# Editing a nanobody against superoxide dismutase

The target is superoxide dismutase from Alphaproteobacteria.

Target sequence: MKVFVIATRNPNKPAEDFAPLMDPEADYALKLYKDGFIREIYSRTDGKGALCVVESENESSALEKLSELPLAKAGLLSFEVYGTSAYRGMIRGI

Starting nanobody, numbered sequentially along the chain: QVQLVESGGGLVQAGGSLRLSCAASGRGSVFLTMGWFRRAPGKEREFVATIHWSDGSTFYTDSVKGRFTISRDHAKNTVSLQMNSLRPEDTAVYYCAASPYRITDTAEEDYQYWGQGTRVTVSA

A model of the two together, with the target as the first chain:
Amino acid sequence: MKVFVIATRNPNKPAEDFAPLMDPEADYALKLYKDGFIREIYSRTDGKGALCVVESENESSALEKLSELPLAKAGLLSFEVYGTSAYRGMIRGI
Amino acid sequence: QVQLVESGGGLVQAGGSLRLSCAASGRGSVFLTMGWFRRAPGKEREFVATIHWSDGSTFYTDSVKGRFTISRDHAKNTVSLQMNSLRPEDTAVYYCAASPYRITDTAEEDYQYWGQGTRVTVSA
Repeated sequence: MKVFVIATRNPNKPAEDFAPLMDPEADYALKLYKDGFIREIYSRTDGKGALCVVESENESSALEKLSELPLAKAGLLSFEVYGTSAYRGMIRGI
Repeated sequence: QVQLVESGGGLVQAGGSLRLSCAASGRGSVFLTMGWFRRAPGKEREFVATIHWSDGSTFYTDSVKGRFTISRDHAKNTVSLQMNSLRPEDTAVYYCAASPYRITDTAEEDYQYWGQGTRVTVSA
């Protein structure tokens, strides 16, 4: 299942809380990419975090892996998760 | 439009038990921390218990340790508070609270989402 994820940085935390975790976060995100979990990841243009696409069994399983991110463990990152299936309009009549 | 809805409050005699439940609604929204607060008559709202998604860790205020158990159902997106050995001083309105972030302190200002509360009355 493709799960679409909006990651948002905690707006109530100062930049100094993020700084020491940015490299560990990037390292862990790269691991999740190499493992086949993160398929695409982008910085949001509003500066508030990231948008990613993950491969997972369901939304709950996706969240379990996302919650292991250093920023999430530190209370600095939150997620919205949207599980998807094949779009009916694209696959009708195939 | 995330909503938290508590249930399970009521009147019970001292030494009795109640189970509170809180249902979280809103597709896509995820709470890494959920918990319970309470407001006793004439007092400020106080922390009771919290549970984290990531490691399932729990934390309780000292006055409820060993009597109350917080649990979470990930599939139903609910949090529950099993309250045993109830005392008259446990009489309060109990509030479900949630944060999209992992919260490591007991400060209510760190919780962004609140239920309307459910009343628990413990008679002597």

The structures and effects on binding described here all come from computation, and none has been measured.

## Design 1: serine 29 to isoleucine, tyrosine 101 to phenylalanine

These edits are predicted to improve binding over the starting nanobody, and the design becomes the incumbent. In CDR1, Ile29 rests against target Glu80 where serine had no lasting contact, and neighboring Val30 gains a backbone hydrogen bond with target Phe79. In CDR3, Phe101 gives up tyrosine's hydrogen bonds to target Arg9 and Ser78 but still lies against the target's Arg9–Pro11 and Gly75–Ser78 stretches. The hydroxyl appears dispensable, although neither edit can be credited alone.

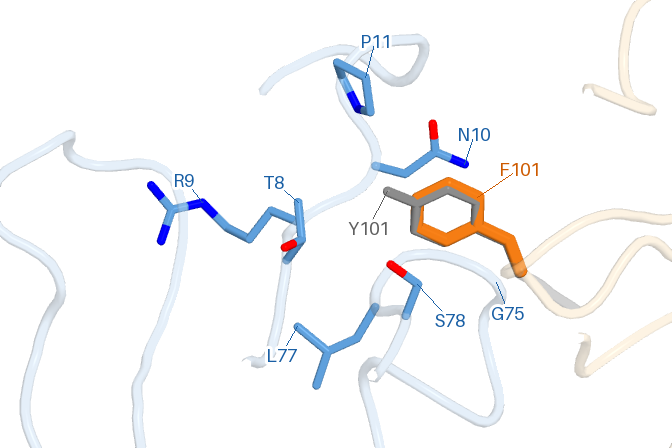
Tyrosine 101 (gray) to phenylalanine (orange), with target residues including Arg9, Asn10 and Ser78 in blue. These views use one predicted model apiece and draw its polar contacts as dashes; the text goes by what most predictions agree on, which may be fewer bonds.

## Design 2: isoleucine 29 to leucine, phenylalanine 31 to proline, alanine 107 to lysine, aspartate 110 to glutamate

Predicted binding is about the same, so the incumbent stays. In CDR1, Leu29 still meets target Glu80, and in CDR3, Glu110 grazes target Lys13. Binder positions 31 and 107 have no steady contact before or after. Binder Leu32 gains target Leu63, perhaps offsetting losses that include binder Val30's backbone bond.

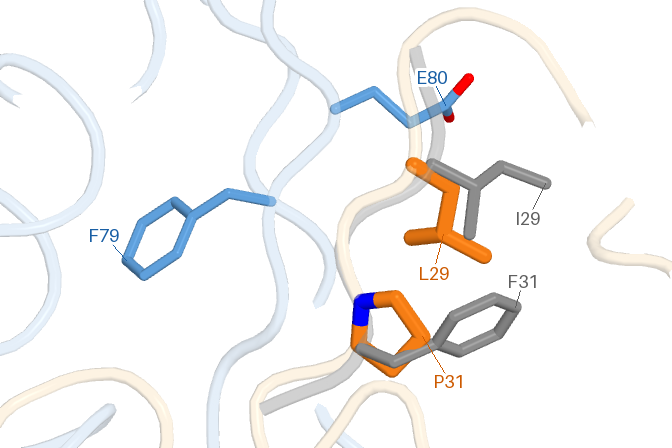
Isoleucine 29 to leucine and phenylalanine 31 to proline, with target Phe79 and Glu80.

## Design 3: proline 100 to methionine, glutamine 112 to asparagine

Expected affinity hardly moves, and neither CDR3 edit is kept. Met100 lies against target Ser78 as proline did, while Asn112 loses only a faint touch on target Asn12.

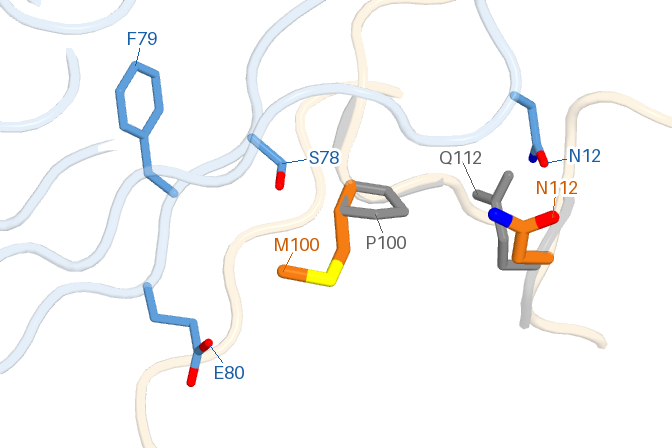
Proline 100 to methionine and glutamine 112 to asparagine, with target Asn12 and Ser78.

## Design 4: arginine 27 to isoleucine, phenylalanine 101 to threonine

This pair is expected to reduce affinity sharply and is dropped. Ile27 in CDR1 sits more fully against target Tyr82 than arginine did, but binder Thr101 loses target Arg9, Pro11, Leu76 and Leu77. A short, polar side chain probably cannot cover the surface that the ring spans.

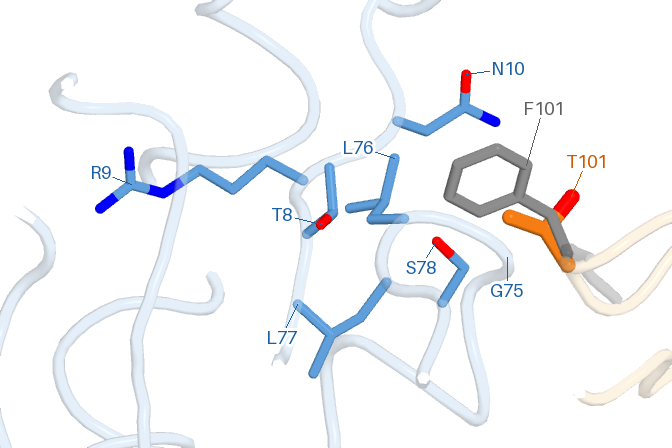
Phenylalanine 101 to threonine, with target Arg9, Asn10, Gly75 and Ser78.

## Design 5: leucine 32 to lysine, arginine 102 to lysine

Predicted binding is far weaker, and the incumbent holds. There, Leu32 in CDR1 contacts target Phe79 and Arg102 in CDR3 contacts target Lys73. The variant cannot be placed reliably, so its contacts are unknown. Putting a charge beside the nonpolar Phe79 is one plausible cost.

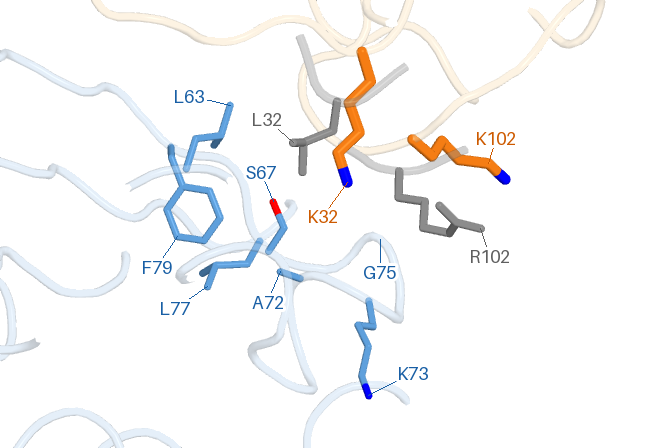
Leucine 32 to lysine and arginine 102 to lysine, with target Lys73 and Phe79.

## Design 6: proline 100 to threonine, aspartate 105 to serine

Together these CDR3 edits are expected to enhance affinity, and both carry forward. Thr100 only brushes target Leu77 and Ser78, whereas proline rested on Ser78, and binder position 105 has no steady contact in either form. The contacts do not explain the gain.

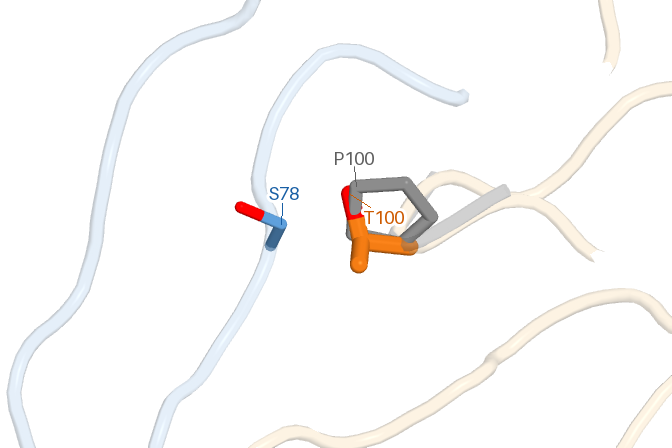
Proline 100 to threonine, with target Ser78.

## Design 7: aspartate 55 to glycine, arginine 102 to isoleucine

The edits are predicted to impair binding severely and are set aside. In the incumbent, Asp55 in CDR2 has no stable target partner, while Arg102 leans on target Lys73. No trustworthy arrangement emerges for the variant, leaving the cause open.

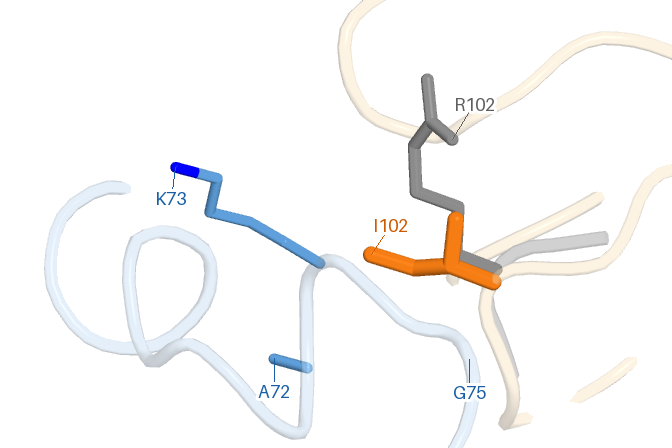
Arginine 102 to isoleucine, with target Ala72, Lys73 and Gly75.

## Design 8: arginine 27 to glutamate, glycine 28 to tyrosine, leucine 32 to isoleucine, arginine 102 to tyrosine

A large reduction in affinity is expected, so nothing is kept. The incumbent's Gly28, in CDR1, forms a backbone hydrogen bond with target Val81. Glycine allows backbone shapes that tyrosine resists, so that pairing may suffer. However, the variant's placement is uncertain, and the binder residues facing target Tyr82, Phe79 and Lys73 change too.

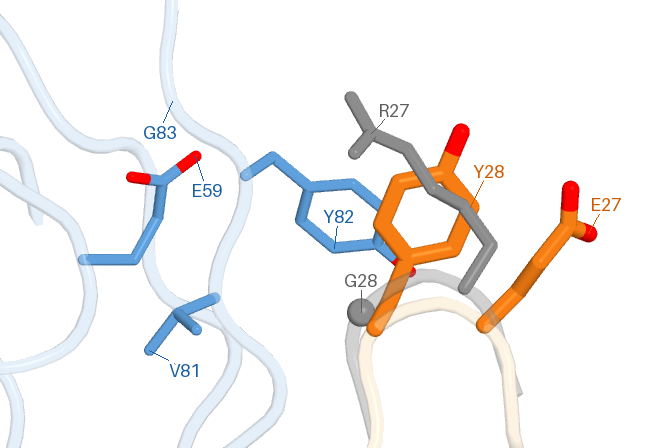
Glycine 28 to tyrosine and arginine 27 to glutamate, with target Val81 and Tyr82.

## Design 9: arginine 102 to isoleucine, alanine 107 to lysine

Predicted binding is weaker, and the incumbent remains. Binder Ile102 meets target Ala72 instead of Lys73, while binder Lys107 finds no steady partner. Target Leu63 trades binder Trp53 for Leu32, and binder Phe101 loses target Pro11. The interface shifts, but no single change clearly explains the decline.

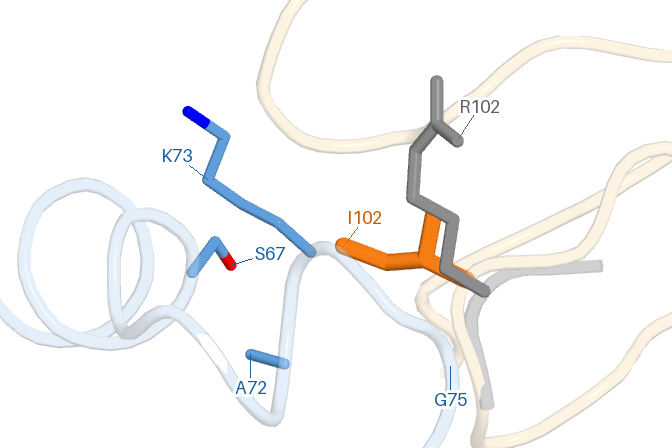
Arginine 102 to isoleucine, with target Ser67, Ala72 and Lys73.

## Design 10: valine 30 to tyrosine, serine 54 to histidine, phenylalanine 101 to threonine, arginine 102 to tyrosine

This combination is predicted to impair binding greatly and is discarded. The incumbent's Val30 nestles among target Leu63, Phe79 and Val81, and its Ser54, in CDR2, skims target Ser67. Tyrosine may crowd the valine's site while threonine removes the broad contact of binder Phe101, but there is no dependable structure to confirm either idea.

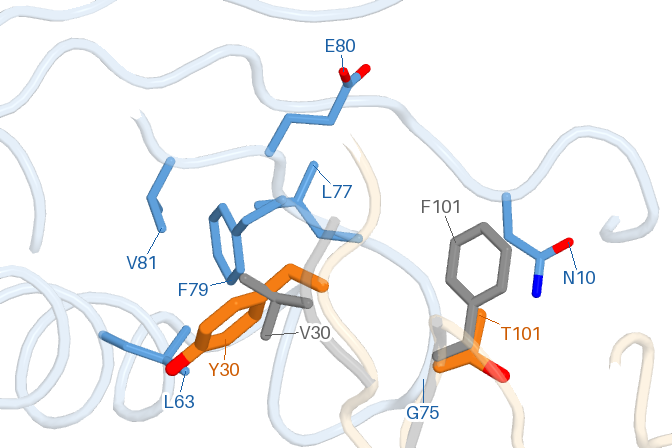
Phenylalanine 101 to threonine and valine 30 to tyrosine, overlaid on the incumbent's pose, with target Asn10, Leu63 and Phe79.

## Design 11: isoleucine 29 to tyrosine, phenylalanine 101 to tyrosine

The two tyrosines are expected to reduce affinity and are not adopted. Binder Tyr29 keeps the contact with target Glu80. Binder Tyr101 recovers its hydrogen bond to the target's Arg9 backbone, though not the one to Ser78, and loses target Pro11. A new hydrogen bond may not repay the cost of taking a hydroxyl out of water, although position 29 could also be responsible.

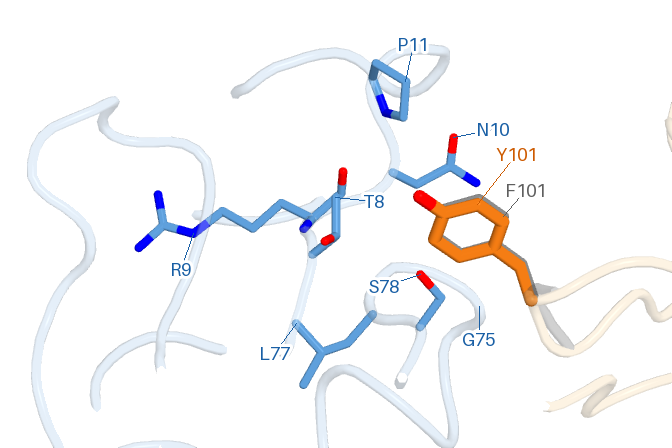
Phenylalanine 101 to tyrosine, with target Arg9, Pro11 and Ser78.

## Design 12: isoleucine 29 to lysine, valine 30 to isoleucine, tryptophan 53 to methionine, threonine 100 to glutamine

Predicted binding is much weaker, leaving the incumbent in place. In CDR1, Lys29 scarcely reaches target Glu80, and Ile30 keeps valine's nonpolar contacts but loses the backbone bond to target Phe79. In CDR2, Met53 lacks tryptophan's contact with target Leu63. In CDR3, position 100 stays marginal and Phe101 loses target Pro11. Several modest losses may add up here.

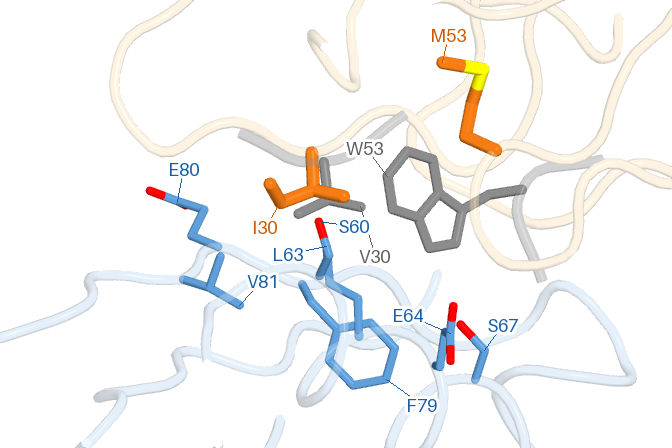
Valine 30 to isoleucine and tryptophan 53 to methionine, with target Leu63, Phe79 and Val81.

## Design 13: glycine 28 to arginine, leucine 32 to asparagine, serine 54 to lysine, arginine 102 to histidine

These edits are expected to reduce affinity steeply, and none is retained. The modelled complex is too uncertain to read. Arg28 in the binder might disturb the backbone pairing with target Val81, and its polar Asn32 seems a poorer match than leucine for target Phe79.

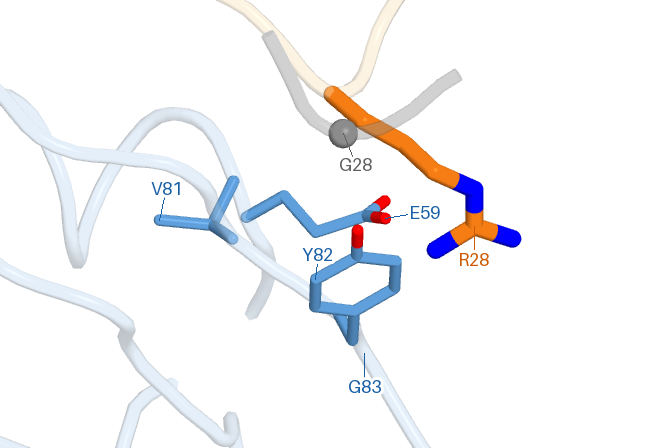
Glycine 28 to arginine, with target Glu59, Val81 and Tyr82.

## Design 14: methionine 34 to arginine, serine 54 to alanine, aspartate 55 to glycine, tyrosine 111 to phenylalanine

This set is predicted to improve binding and becomes the incumbent. Target Glu64 now engages CDR2: Ala54 rests against it, where serine only skimmed target Ser67, and the Gly55 backbone hydrogen-bonds to it. Binder framework residue Arg72 also forms a salt bridge with Glu64. Removing aspartate's negative charge plausibly lets the loop approach this glutamate, though the edit is not tested alone.

Elsewhere, binder Arg102 gains a hydrogen bond to the backbone of target Lys73, while binder Trp53 and Phe101 lose target Leu63 and Pro11, respectively. Positions 34 in CDR1 and 111 in CDR3 make no lasting contact before or after.

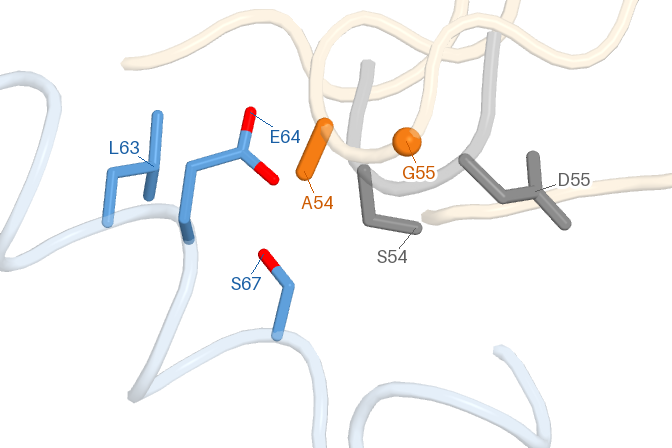
Serine 54 to alanine and aspartate 55 to glycine, with target Leu63, Glu64 and Ser67.

## Design 15: glycine 28 to serine, threonine 100 to serine, phenylalanine 101 to serine, arginine 102 to leucine

Predicted binding is far weaker than the new incumbent's, so the edits are dropped. The variant has no reliable placement. Losing the binder's Phe101 ring is a likely cost, but the residues hydrogen-bonded to target Val81 and Lys73 are replaced as well.

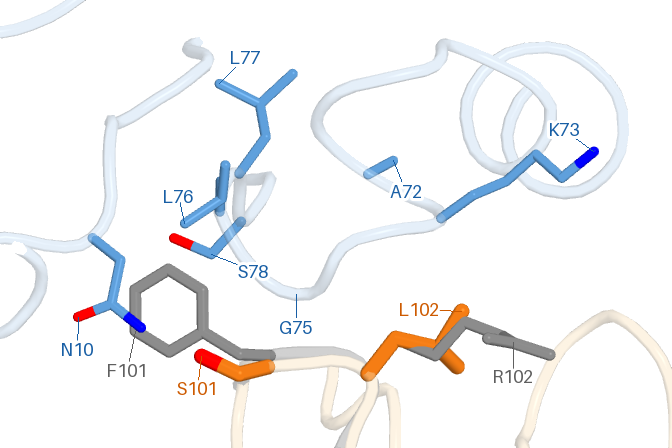
Phenylalanine 101 to serine and arginine 102 to leucine, overlaid on the incumbent's pose, with target Asn10, Lys73 and Gly75.

## Design 16: glycine 28 to asparagine, glycine 55 to glutamate, threonine 100 to alanine, phenylalanine 101 to arginine

The design is predicted to impair binding heavily, and the incumbent stands. Without a credible complex, the reasons are conjecture. Binder Glu55 may repel target Glu64, a flexible, charged Arg101 may substitute poorly for the flat ring, and the glycine paired with target Val81 is gone.

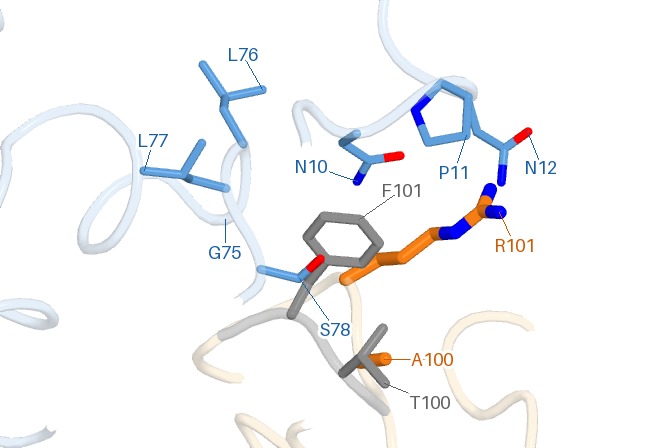
Phenylalanine 101 to arginine and threonine 100 to alanine, overlaid on the incumbent's pose, with target Asn10, Leu77 and Ser78.

## Design 17: serine 57 to threonine, arginine 102 to isoleucine

Expected affinity is essentially unchanged, and the incumbent is retained. Position 57 in CDR2 still has no steady contact. Binder Ile102 exchanges target Lys73 for Ser67 and Ala72. The hydrogen bond and salt bridge to target Glu64 disappear, as does binder Phe101's contact with target Arg9. Either the new packing compensates, or those interactions matter less than they appear to.

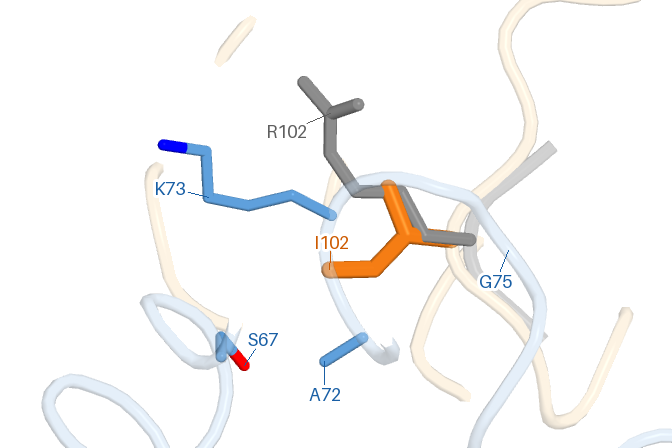
Arginine 102 to isoleucine, with target Ser67, Ala72 and Lys73.

## Design 18: valine 30 to tryptophan, phenylalanine 101 to glutamine

Much weaker binding is predicted, and neither edit is kept. The new contacts cannot be established. Tryptophan is probably too bulky for valine's place among target Leu63, Phe79 and Val81, and glutamine lacks the ring that lay along target Gly75–Ser78.

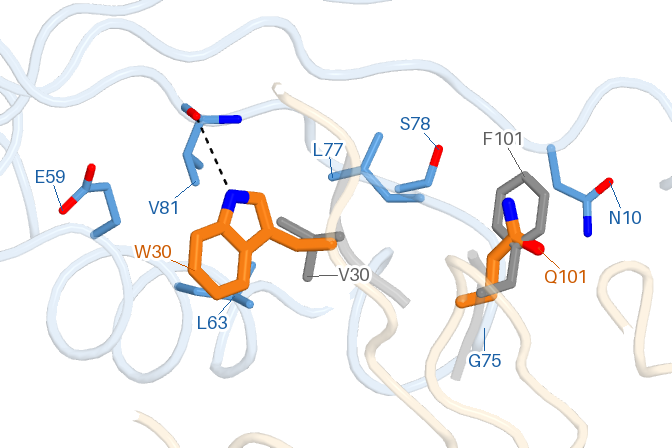
Phenylalanine 101 to glutamine and valine 30 to tryptophan, with target Asn10, Leu63 and Val81.

## Design 19: valine 30 to aspartate, phenylalanine 101 to leucine

This pair is expected to reduce affinity greatly, so the incumbent stays. Again the variant's position is unresolved. Aspartate would bring a charge into valine's nonpolar site, which may be costly enough to hide whether leucine could serve at binder position 101.

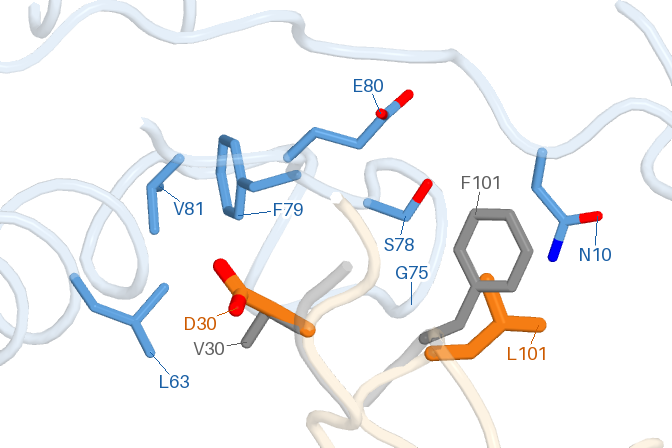
Phenylalanine 101 to leucine and valine 30 to aspartate, overlaid on the incumbent's pose, with target Asn10, Leu63 and Phe79.

## The final design

Design 14 is the best overall, with far stronger predicted binding than the start and a confidently modelled interface. It carries Ile29 and Phe101 from design 1, Thr100 and Ser105 from design 6, and its own Arg34, Ala54, Gly55 and Phe111.

Final sequence: QVQLVESGGGLVQAGGSLRLSCAASGRGIVFLTRGWFRRAPGKEREFVATIHWAGGSTFYTDSVKGRFTISRDHAKNTVSLQMNSLRPEDTAVYYCAASTFRITSTAEEDFQYWGQGTRVTVSA

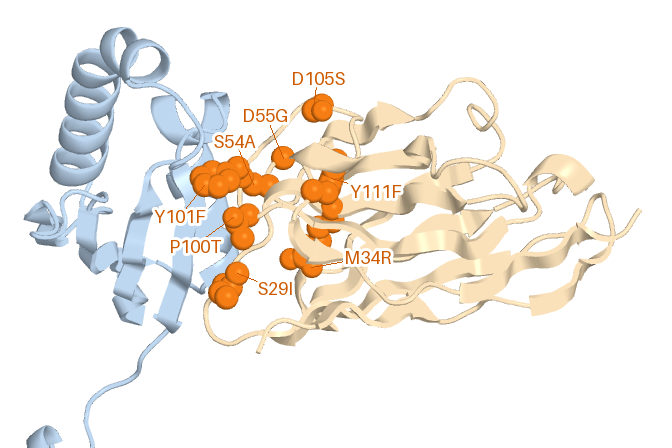
The final complex, with the target pale blue, the binder pale orange and side chains that differ from the start as orange spheres.

## What this target wants from a binder

Every design combines edits, so preferences at single positions are inferences. The predictions favor a CDR1 that pairs its backbone with the target's Phe79–Val81 strand, using glycine at 28, a compact nonpolar valine at 30, and leucine at 32 against target Leu63 and Phe79. In CDR3 they favor an aromatic ring at 101, preferably phenylalanine, spanning target Arg9, Asn10 and Gly75–Ser78. Arginine is the safest choice at binder position 102, although isoleucine is tolerated in one setting. In CDR2, small uncharged residues at 54 and 55 appear to suit target Glu64, supported by binder Arg72.

The predictions disfavor designs that replace binder Gly28, put bulk or charge at 30, make 32 polar, or remove the ring at 101. An acidic residue at binder position 55, near target Glu64, is probably also best avoided.